The starting design was a nanobody that lay across the helices of a coiled coil domain-containing protein from Desulfovermiculus, touching them with all three CDR loops.

Target sequence: MRTREEYIQDLKEKLDELNSKIDELQLQGKLAEMESRQEYEQQVQKFTDRRDEILERLNKMRDSSDEAWEDLRKGVDQAWSHLKEAFEQARSHFK

Starting nanobody: DVQLVESGGGLVQPGGSLRLSCAASESIIRYNPIAWYRQGPGEQRELVAVIFTRGTIDYADSVKGRFTISRDNAKNMVYLLMSNLRPEDTAVYYCNRLFRGPWGQGTQVTVSS

Computed backbone of the complex, before any changes:
Amino acid sequence: MRTREEYIQDLKEKLDELNSKIDELQLQGKLAEMESRQEYEQQVQKFTDRRDEILERLNKMRDSSDEAWEDLRKGVDQAWSHLKEAFEQARSHFK
Amino acid sequence: DVQLVESGGGLVQPGGSLRLSCAASESIIRYNPIAWYRQGPGEQRELVAVIFTRGTIDYADSVKGRFTISRDNAKNMVYLLMSNLRPEDTAVYYCNRLFRGPWGQGTQVTVSS
């Protein structure tokens, strides 16, 4: 059974991987030709918005009551699922 | 990438004010929640305030109503305005992307009568 501490640690590790991918996308945008840069910026913005939804919930999870925990966890799982889908769409778009 | 650089610390009397500054690249400021942390003597580093990319702000209970975090995207700066300072606010203050390292030198704030 995964404890709250284990869930939060696993989430932080996933966020580290996500942040690395966002950093890579930002670098690709800096190296891209002028006409492609706006598209990279738009994708970076989308990913950071969705990552920030997760970060806001993680911030609340550190002080959450038992009642609030499950709702926060479900929101994180849901936001993570949407982020994975967005990432796959972006990958196929930036070849 | 460019690290975040803290400045603006100093010695102030109880009840005084200071504004701390956090300078970073445009990409860091634009695309990351930025947080201020502090670490007092012999203490663990604690989160003090955070501003998210969409503008949401959260504060530690110990500083609510006294500290204000803000962001100036045109200058690539995040600020922490500290008012009504108390001796227990004495610490090295750091800024960073929320939940990420590594840590800079920080800026010392000392509140002493």
């Amino acid at each position: 059974m995964r404890t709250r501490e284990e869930y939060i640690q696993d989430l932080k590790e996933k966020l580290d991987e996500l942040n690395s991918k966002i950093d890579e996308l930002q670098l690709q945008g800096k190296l891209a030709e002028m006409e492609s840069r706006q598209e990279y910026e738009q994708q970076v913005q989308k990913f950071t918005d969705r990552r920030d939804e997760i970060l806001e919930r993680l911030n609340k999870m550190r002080d959450s009551s038992d009642e609030a925990w499950e709702d926060l966890r479900k929101g994180v799982d849901q936001a993570w699922s949407h982020l994975k889908e967005a990432f796959e769409q972006a990958r196929s778009h930036f070849k | 990438d460019v690290q975040l650089v803290e400045s603006g610390g100093g010695l102030v009397q109880p009840g005084g004010s200071l504004r701390l500054s956090c300078a970073a690249s445009e990409s860091i400021i634009r695309y990351n929640p930025i947080a201020w942390y502090r670490q007092g003597p012999g203490e663990q580093r604690e989160l003090v305030a955070v501003i998210f990319t969409r503008g949401t702000i959260d504060y530690a209970d110990s500083v609510k109503g006294r500290f204000t975090i803000s962001r100036d995207n045109a200058k690539n700066m995040v600020y922490l305005l500290m008012s009504n300072l108390r001796p227990e606010d004495t610490a090295v203050y750091y800024c960073n992307r929320l939940f990420r390292g590594p840590w800079g030198q920080g800026t010392q704030v000392t509140v002493s009568s």

Residues are numbered sequentially along each chain, not by an antibody scheme. In CDR1, Tyr31 and Asn32 hydrogen-bonded to target Arg51. In CDR2, Phe52 rested against target Leu55 and Glu56, Thr53 and Arg54 engaged the target's acidic Asp52 and Asp49, and Asp58 hydrogen-bonded to its Asn59. In CDR3, Phe99 covered a patch around target Leu55 and Leu58, and Arg100 paired with target Asp23.

Each step mutated the best design so far, called the incumbent. None of these nanobodies was made or assayed, and all structures and binding effects are predictions.

## Step 1: Y31L, P33A, R100G

With Y31L and P33A in CDR1 and R100G in CDR3, predicted affinity increased. Leu31 kept the backbone hydrogen bond to target Arg51 and the contact with Val44, exchanging Gln45 and Thr48 for Gln26. Ala33 only grazed target Asp52 and Leu55, where proline had rested. Gly100 surrendered the salt bridge to target Asp23, but binder Arg97 took it over and also met target Asn19, despite lying near the positive Arg51. Removing one arginine may have made room for the other. All three mutations were carried forward, their individual effects unresolved.

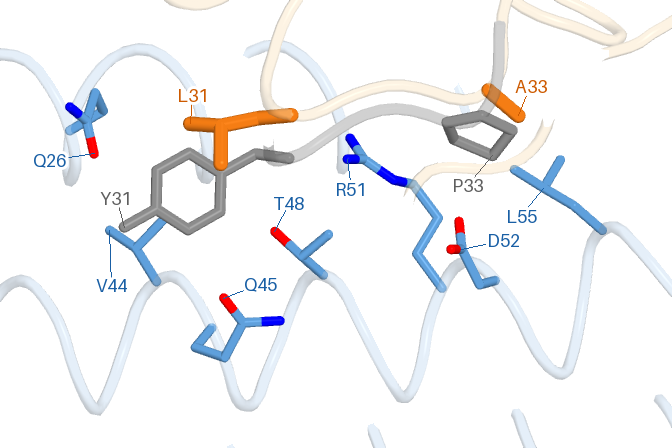
Y31L and P33A near target Gln26, Val44, Asp52 and Leu55, with old side chains gray, new ones orange and target residues blue. These views use one predicted model apiece and draw its polar contacts as dashes; some don't hold up in repeat predictions, and the text doesn't count them.

## Step 2: F99L

The CDR3 mutation F99L came out far behind in the prediction. Phe99 had reached target Lys12, Leu55, Leu58, Asn59 and Arg62, whereas leucine met only Lys12, Leu15 and Leu55. Binder Arg54 also lost its salt bridge to target Asp49. Hydrophobicity alone seemed insufficient without the breadth of the ring, and the incumbent stood.

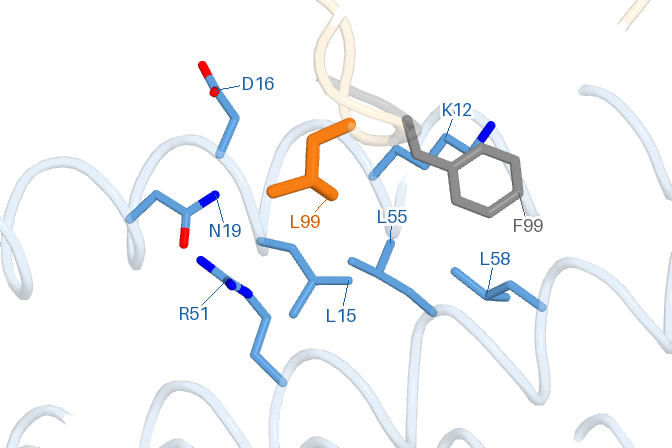
F99L beside target Lys12, Leu15, Leu55 and Leu58.

## Step 3: L31H, R97K, L98K

Combining L31H in CDR1 with R97K and L98K in CDR3 was expected to reduce affinity greatly. The variant could not be placed reliably, so its contacts were unknown, and it was discarded. The leucines had lain against target Val44 and Leu55, nonpolar surfaces that may suit histidine and lysine poorly, but the arginine paired with target Asp23 had changed too.

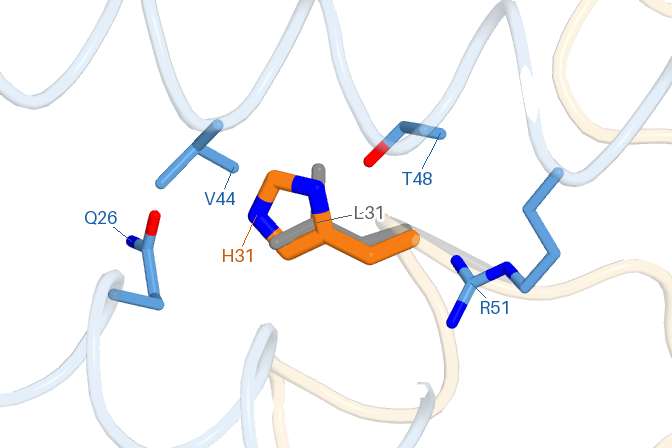
L31H laid onto the incumbent's pose, near target Gln26, Val44 and Arg51.

## Step 4: L98F

L98F, in CDR3, came out ahead in the prediction and was adopted. Leucine had touched target Leu55, and phenylalanine extended that contact to Asn59, which the neighboring binder Phe99 relinquished. The larger, flat side chain probably covered this part of the helix more fully while remaining a nonpolar partner for the target's leucine.

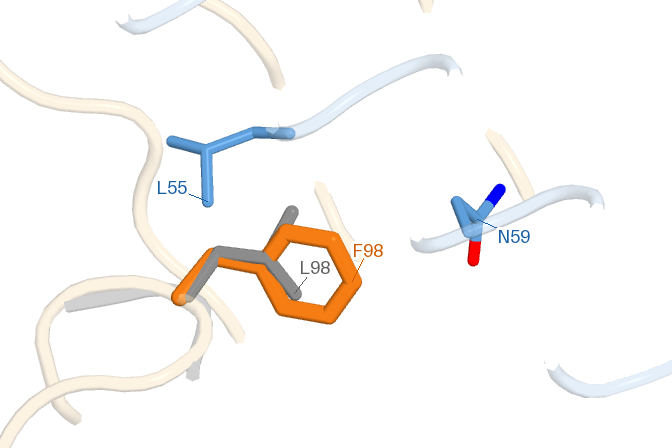
L98F with target Leu55 and Asn59.

## Step 5: F99T

Predicted affinity decreased sharply with F99T in CDR3, which was not kept. Threonine hydrogen-bonded to target Asp16 and Asn19 and touched Leu15 and Leu55, but left Leu58 and Arg62. Elsewhere, binder Arg30 gained a salt bridge to target Glu41, and binder Arg54 switched from target Asp49 to Glu56. The new polar bonds apparently could not replace the aromatic packing.

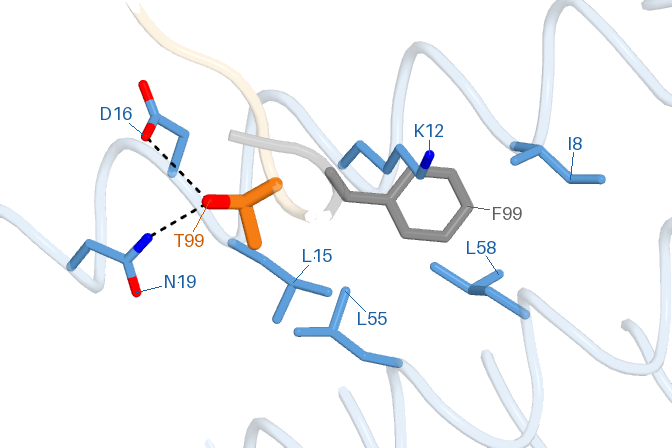
F99T among target Leu15, Asp16, Asn19 and Leu55.

## Step 6: A33K

A33K in CDR1 fell far behind in the prediction and yielded no dependable binding geometry. Alanine, like proline before it, had sat next to target Asp52 and Leu55. Although lysine might in principle pair with the aspartate, there was probably too little room for a long, charged side chain. Alanine stayed.

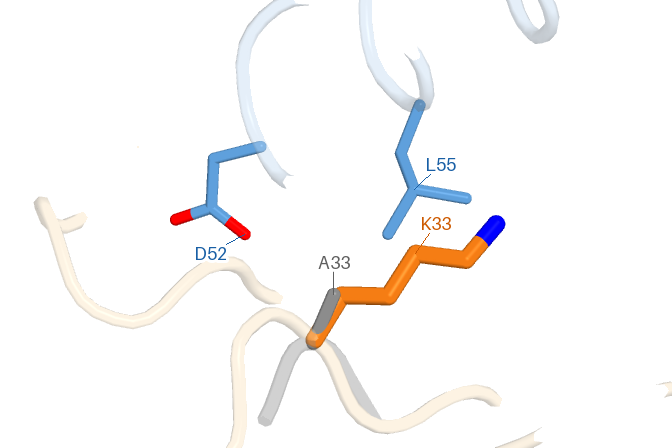
A33K superimposed on the incumbent's pose beside target Asp52 and Leu55.

## Step 7: F99D

F99D in CDR3 was expected to reduce affinity substantially and was rejected. Aspartate hydrogen-bonded to target Asn19 and still touched Leu55, but lost Leu58 and Arg62. Binder Arg54 meanwhile traded target Asp49 for Glu53 and Glu56. A carboxylate is costly to strip of water, and a leucine-rich patch presumably offered little in return.

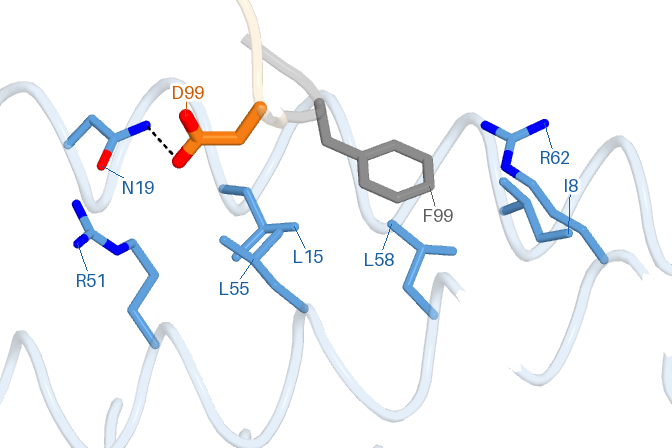
F99D near target Asn19, Leu55, Leu58 and Arg62.

## Step 8: F52H, D58H, R97S, F99L

Together, F52H and D58H in CDR2 and R97S and F99L in CDR3 caused a large decrease in predicted affinity. No credible pose emerged, and the incumbent remained. Both replaced phenylalanines had contacted target Leu55, and serine could not reproduce the salt bridge to target Asp23, so several supports may have failed at once.

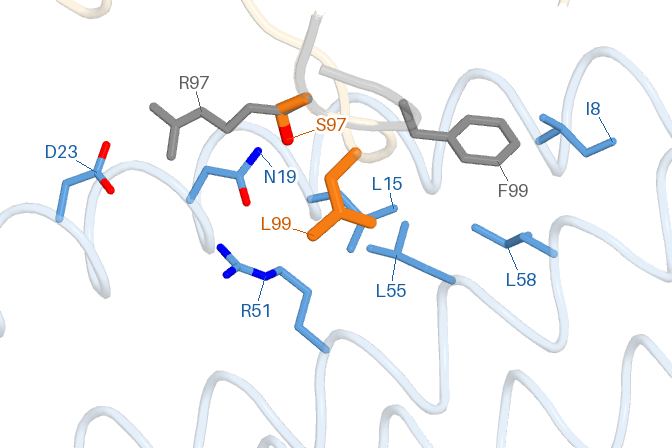
F99L and R97S overlaid on the incumbent's pose, with target Asn19, Asp23, Leu55 and Leu58.

## Step 9: L31S, F52W, R97I, F99P

A variant carrying L31S, F52W, R97I and F99P across the three loops came out far behind in the prediction and was dropped. Its placement was uncertain, leaving no contacts to explain the result. Plausible liabilities included losing the charge facing target Asp23 and substituting a backbone-constraining proline for the ring over target Leu58.

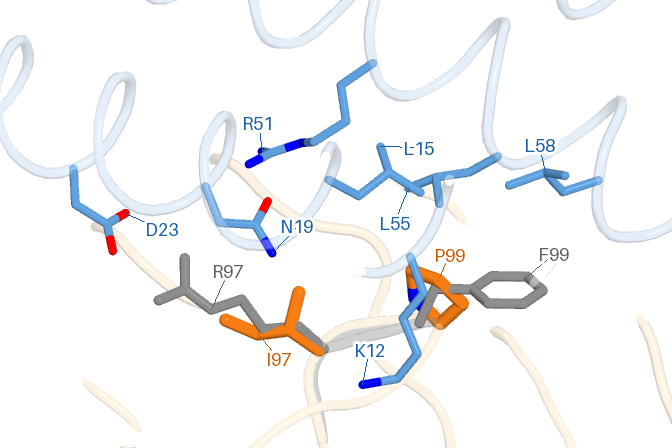
F99P and R97I laid onto the incumbent's pose, near target Asp23, Arg51, Leu55 and Leu58.

## Step 10: S27N, F98Q, G100Q

S27N in CDR1, with F98Q and G100Q in CDR3, markedly decreased predicted affinity. Asn27 only brushed target Gln26, against which serine had rested. Gln98 stayed on target Leu55 and hydrogen-bonded to Asn59, while Gln100 bonded to target Asp16. However, binder Asp58 lost its bond to target Asn59, and binder Arg97 left target Asn19. The new bonds may have merely displaced useful contacts, and none of the mutations was retained.

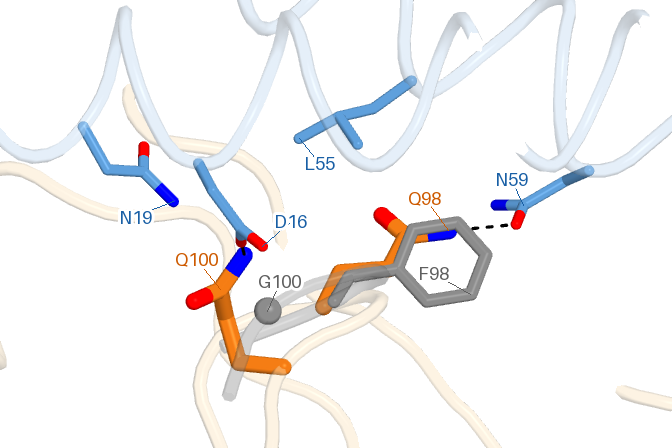
F98Q and G100Q with target Asp16, Asn19, Leu55 and Asn59.

## Step 11: G100R

G100R, which restored the original CDR3 residue, was expected to reduce affinity considerably. Where glycine had scarcely met the target, arginine formed a salt bridge with its Asp16 and lay against its Asn19. Binder Arg97 lost that asparagine, and binder Arg54 lost target Asp49. This single mutation suggested that bulk at position 100 disturbed other contacts, so glycine was kept.

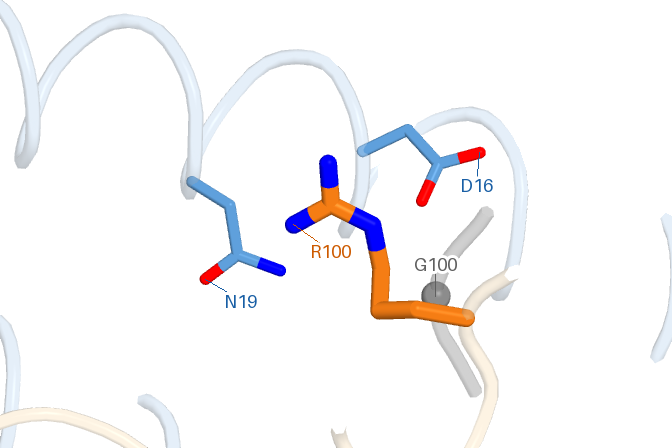
G100R beside target Asp16 and Asn19.

## Step 12: F52L, T56Y, D58E, R97H

With F52L, T56Y and D58E in CDR2 and R97H in CDR3, the design came out far behind in the prediction and was set aside. No trustworthy complex was obtained. Histidine, shorter and mostly neutral, would probably replace arginine poorly opposite target Asp23, but the CDR2 changes facing target Leu55, Glu56 and Asn59 could equally have contributed.

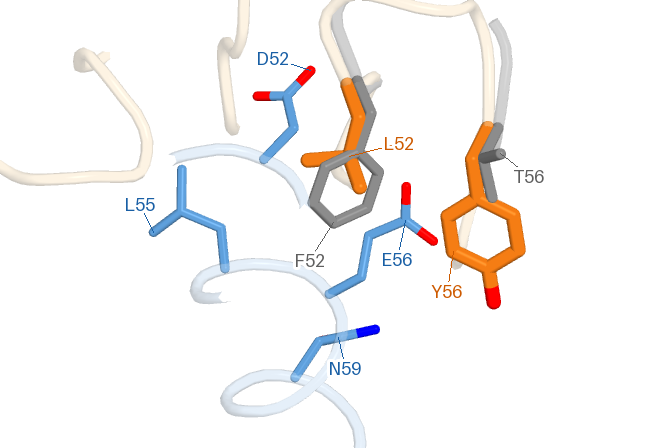
F52L and T56Y superimposed on the incumbent's pose, with target Asp52, Leu55, Glu56 and Asn59.

## Step 13: L31Y, N32D, F99Q, G100R

L31Y and N32D in CDR1, joined by F99Q and G100R in CDR3, decreased predicted affinity and were not adopted. The nanobody took up a different pose. Tyr31 now lay on target Leu55, and Asp32 paired with target Arg51, close to the like-charged Asp52. Gln99 moved to target Gln26, Glu41 and Val44, while Arg100 formed salt bridges with target Asp49 and Asp52. This rearrangement prevented a residue-by-residue explanation.

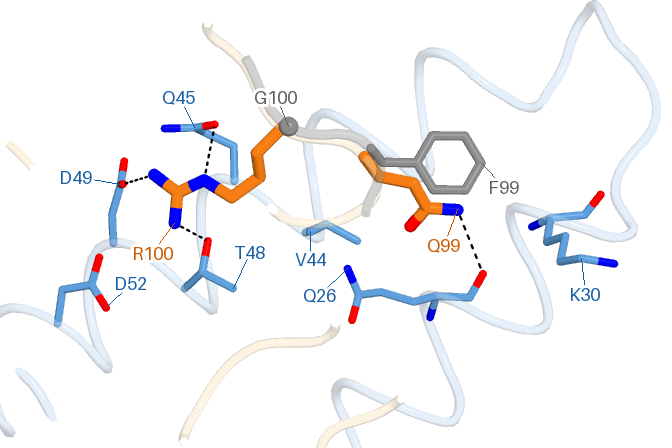
F99Q and G100R near target Gln26, Val44, Asp49 and Asp52, with the old binder laid onto the new pose.

## Step 14: S27H, V50N, T56R, G101S

S27H in CDR1, V50N and T56R in CDR2, and G101S in CDR3 were together expected to enhance affinity, and all entered the incumbent. Arg56 formed a salt bridge with target Glu56, which threonine had hardly reached. Ser101 hydrogen-bonded through backbone and side chain to target Asp16, which glycine had only skimmed. His27 maintained contact with target Gln26. Asn50 came just within reach of target Asn59, which regained contact with binder Phe99 but lost its bond to binder Asp58. Better pairing with the target's acidic residues was a likely explanation, although no mutation was isolated.

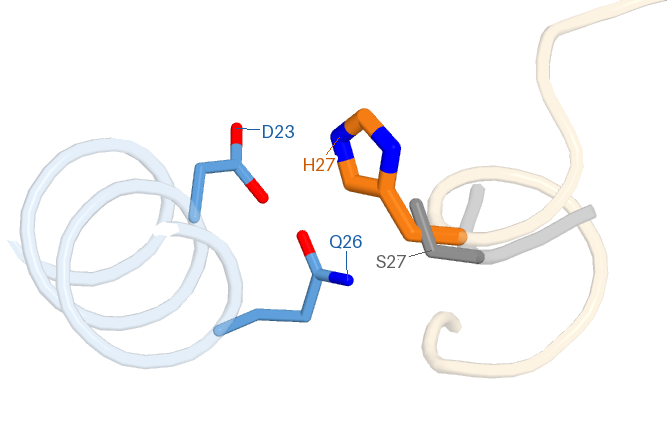
S27H near target Asp23 and Gln26.

## Step 15: T53H, D58L, F98Y

T53H and D58L in CDR2, with F98Y in CDR3, brought a steep decrease in predicted affinity. The variant lacked a well-defined pose and was discarded. Histidine may have disrupted the close hydrogen bonding of Thr53 to target Asp52, or the tyrosine hydroxyl may have fitted poorly near target Leu55 and Asn59.

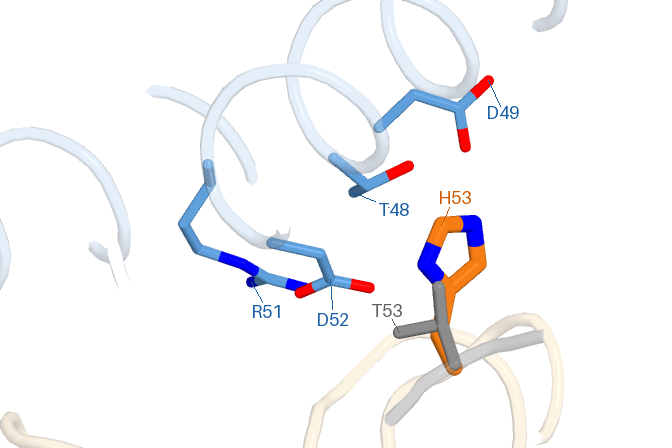
T53H with target Thr48, Asp49, Arg51 and Asp52.

## Step 16: T53K

T53K in CDR2 left predicted affinity essentially unchanged. Lysine preserved the backbone hydrogen bond to target Asp52 but lost threonine's side-chain contacts there. It instead hydrogen-bonded to target Gln45 and Thr48 and formed a salt bridge with Asp49. Gains and losses apparently balanced, and the incumbent kept threonine.

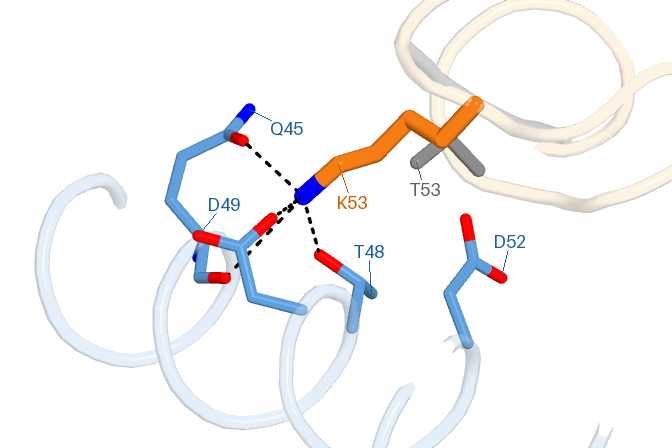
T53K among target Gln45, Thr48, Asp49 and Asp52.

## Step 17: F52Y, T53E, F99L

F52Y and T53E in CDR2, combined with F99L in CDR3, came out behind in the prediction and were not kept. Tyr52 preserved phenylalanine's contacts with target Asp52, Leu55 and Glu56. Binder Glu53 hydrogen-bonded to target Gln45 and Thr48, much as lysine had, but brought negative charge near Asp49 and Asp52. Leu99 fell short of target Asn59 and Arg62. Both repulsion and reduced packing may have contributed.

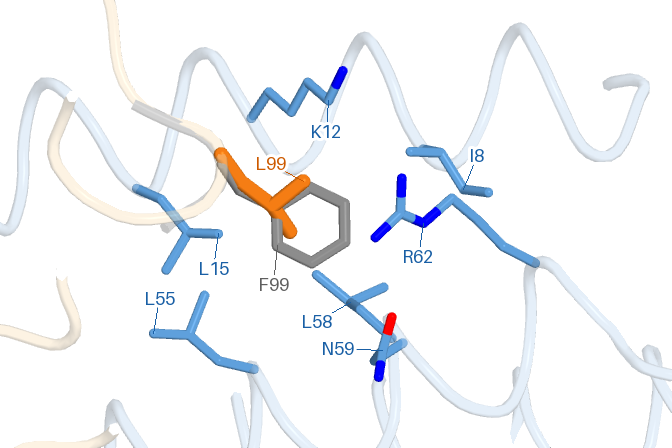
F99L with target Lys12, Leu55, Leu58, Asn59 and Arg62.

## Step 18: L31F, F99A, S101M

L31F in CDR1, with F99A and S101M in CDR3, was expected to reduce affinity strongly, so the incumbent stood. Phe31 met the same target residues as leucine. Ala99, however, made only marginal contact with target Leu55 and Leu58, and Met101 lost the hydrogen bonds to target Asp16. These losses probably outweighed a new salt bridge between binder Glu26 and target Lys30.

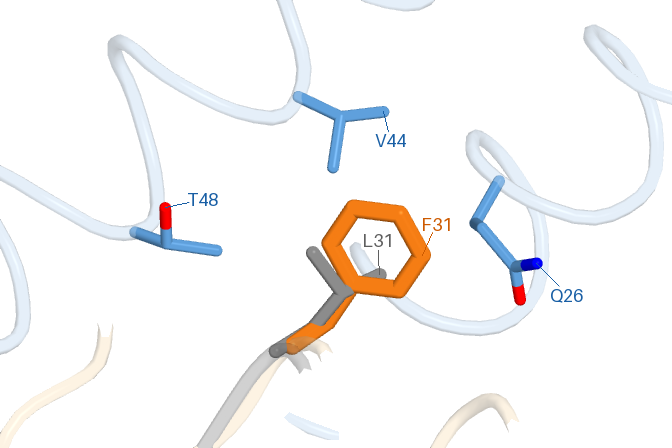
L31F beside target Gln26, Val44 and Thr48.

## The resulting design and the target's preferences

The best design arose at step 14 and carried S27H, Y31L, P33A, V50N, T56R, L98F, R100G and G101S. It came out far ahead of the start in the prediction, with a confidently modelled interface.

Final nanobody: DVQLVESGGGLVQPGGSLRLSCAASEHIIRLNAIAWYRQGPGEQRELVANIFTRGRIDYADSVKGRFTISRDNAKNMVYLLMSNLRPEDTAVYYCNRFFGSPWGQGTQVTVSS

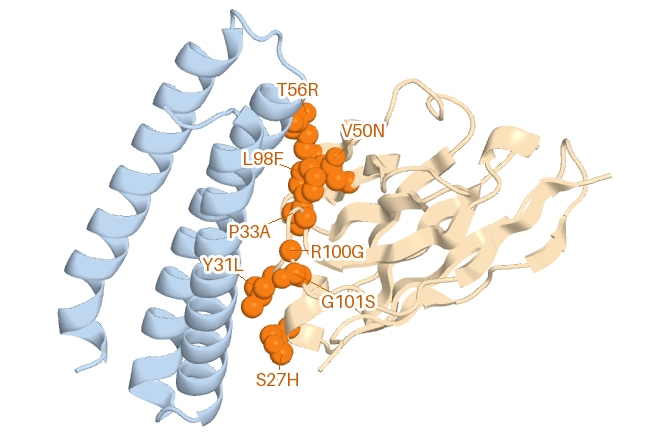
The final complex, with the target pale blue, the binder pale orange and side chains that differ from the start as orange spheres.

The predictions favored an aromatic core, with binder Phe52, Phe98 and Phe99 gathered around target Leu55. Single mutations supported phenylalanine over leucine at position 98, and over leucine, threonine and aspartate at 99. The case for Phe52 was less direct, because it changed only alongside other residues.

Around this core, the favored design answered the target's acidic residues with positive charges and hydrogen-bond donors. Binder Arg54, Arg56 and Arg97 paired with target Asp49, Glu56 and Asp23, respectively, while binder Thr53 and Ser101 bonded to target Asp52 and Asp16. Lysine served about equally well at position 53. In CDR1, Leu31 and Asn32 held target Arg51, the former through its backbone.

The predictions also favored keeping binder positions 33 and 100 small. They argued against long, charged side chains at those sites, against trading the core's rings for extra polar bonds and, more tentatively, against replacing Arg97 or placing an acidic side chain beside target Asp49 and Asp52.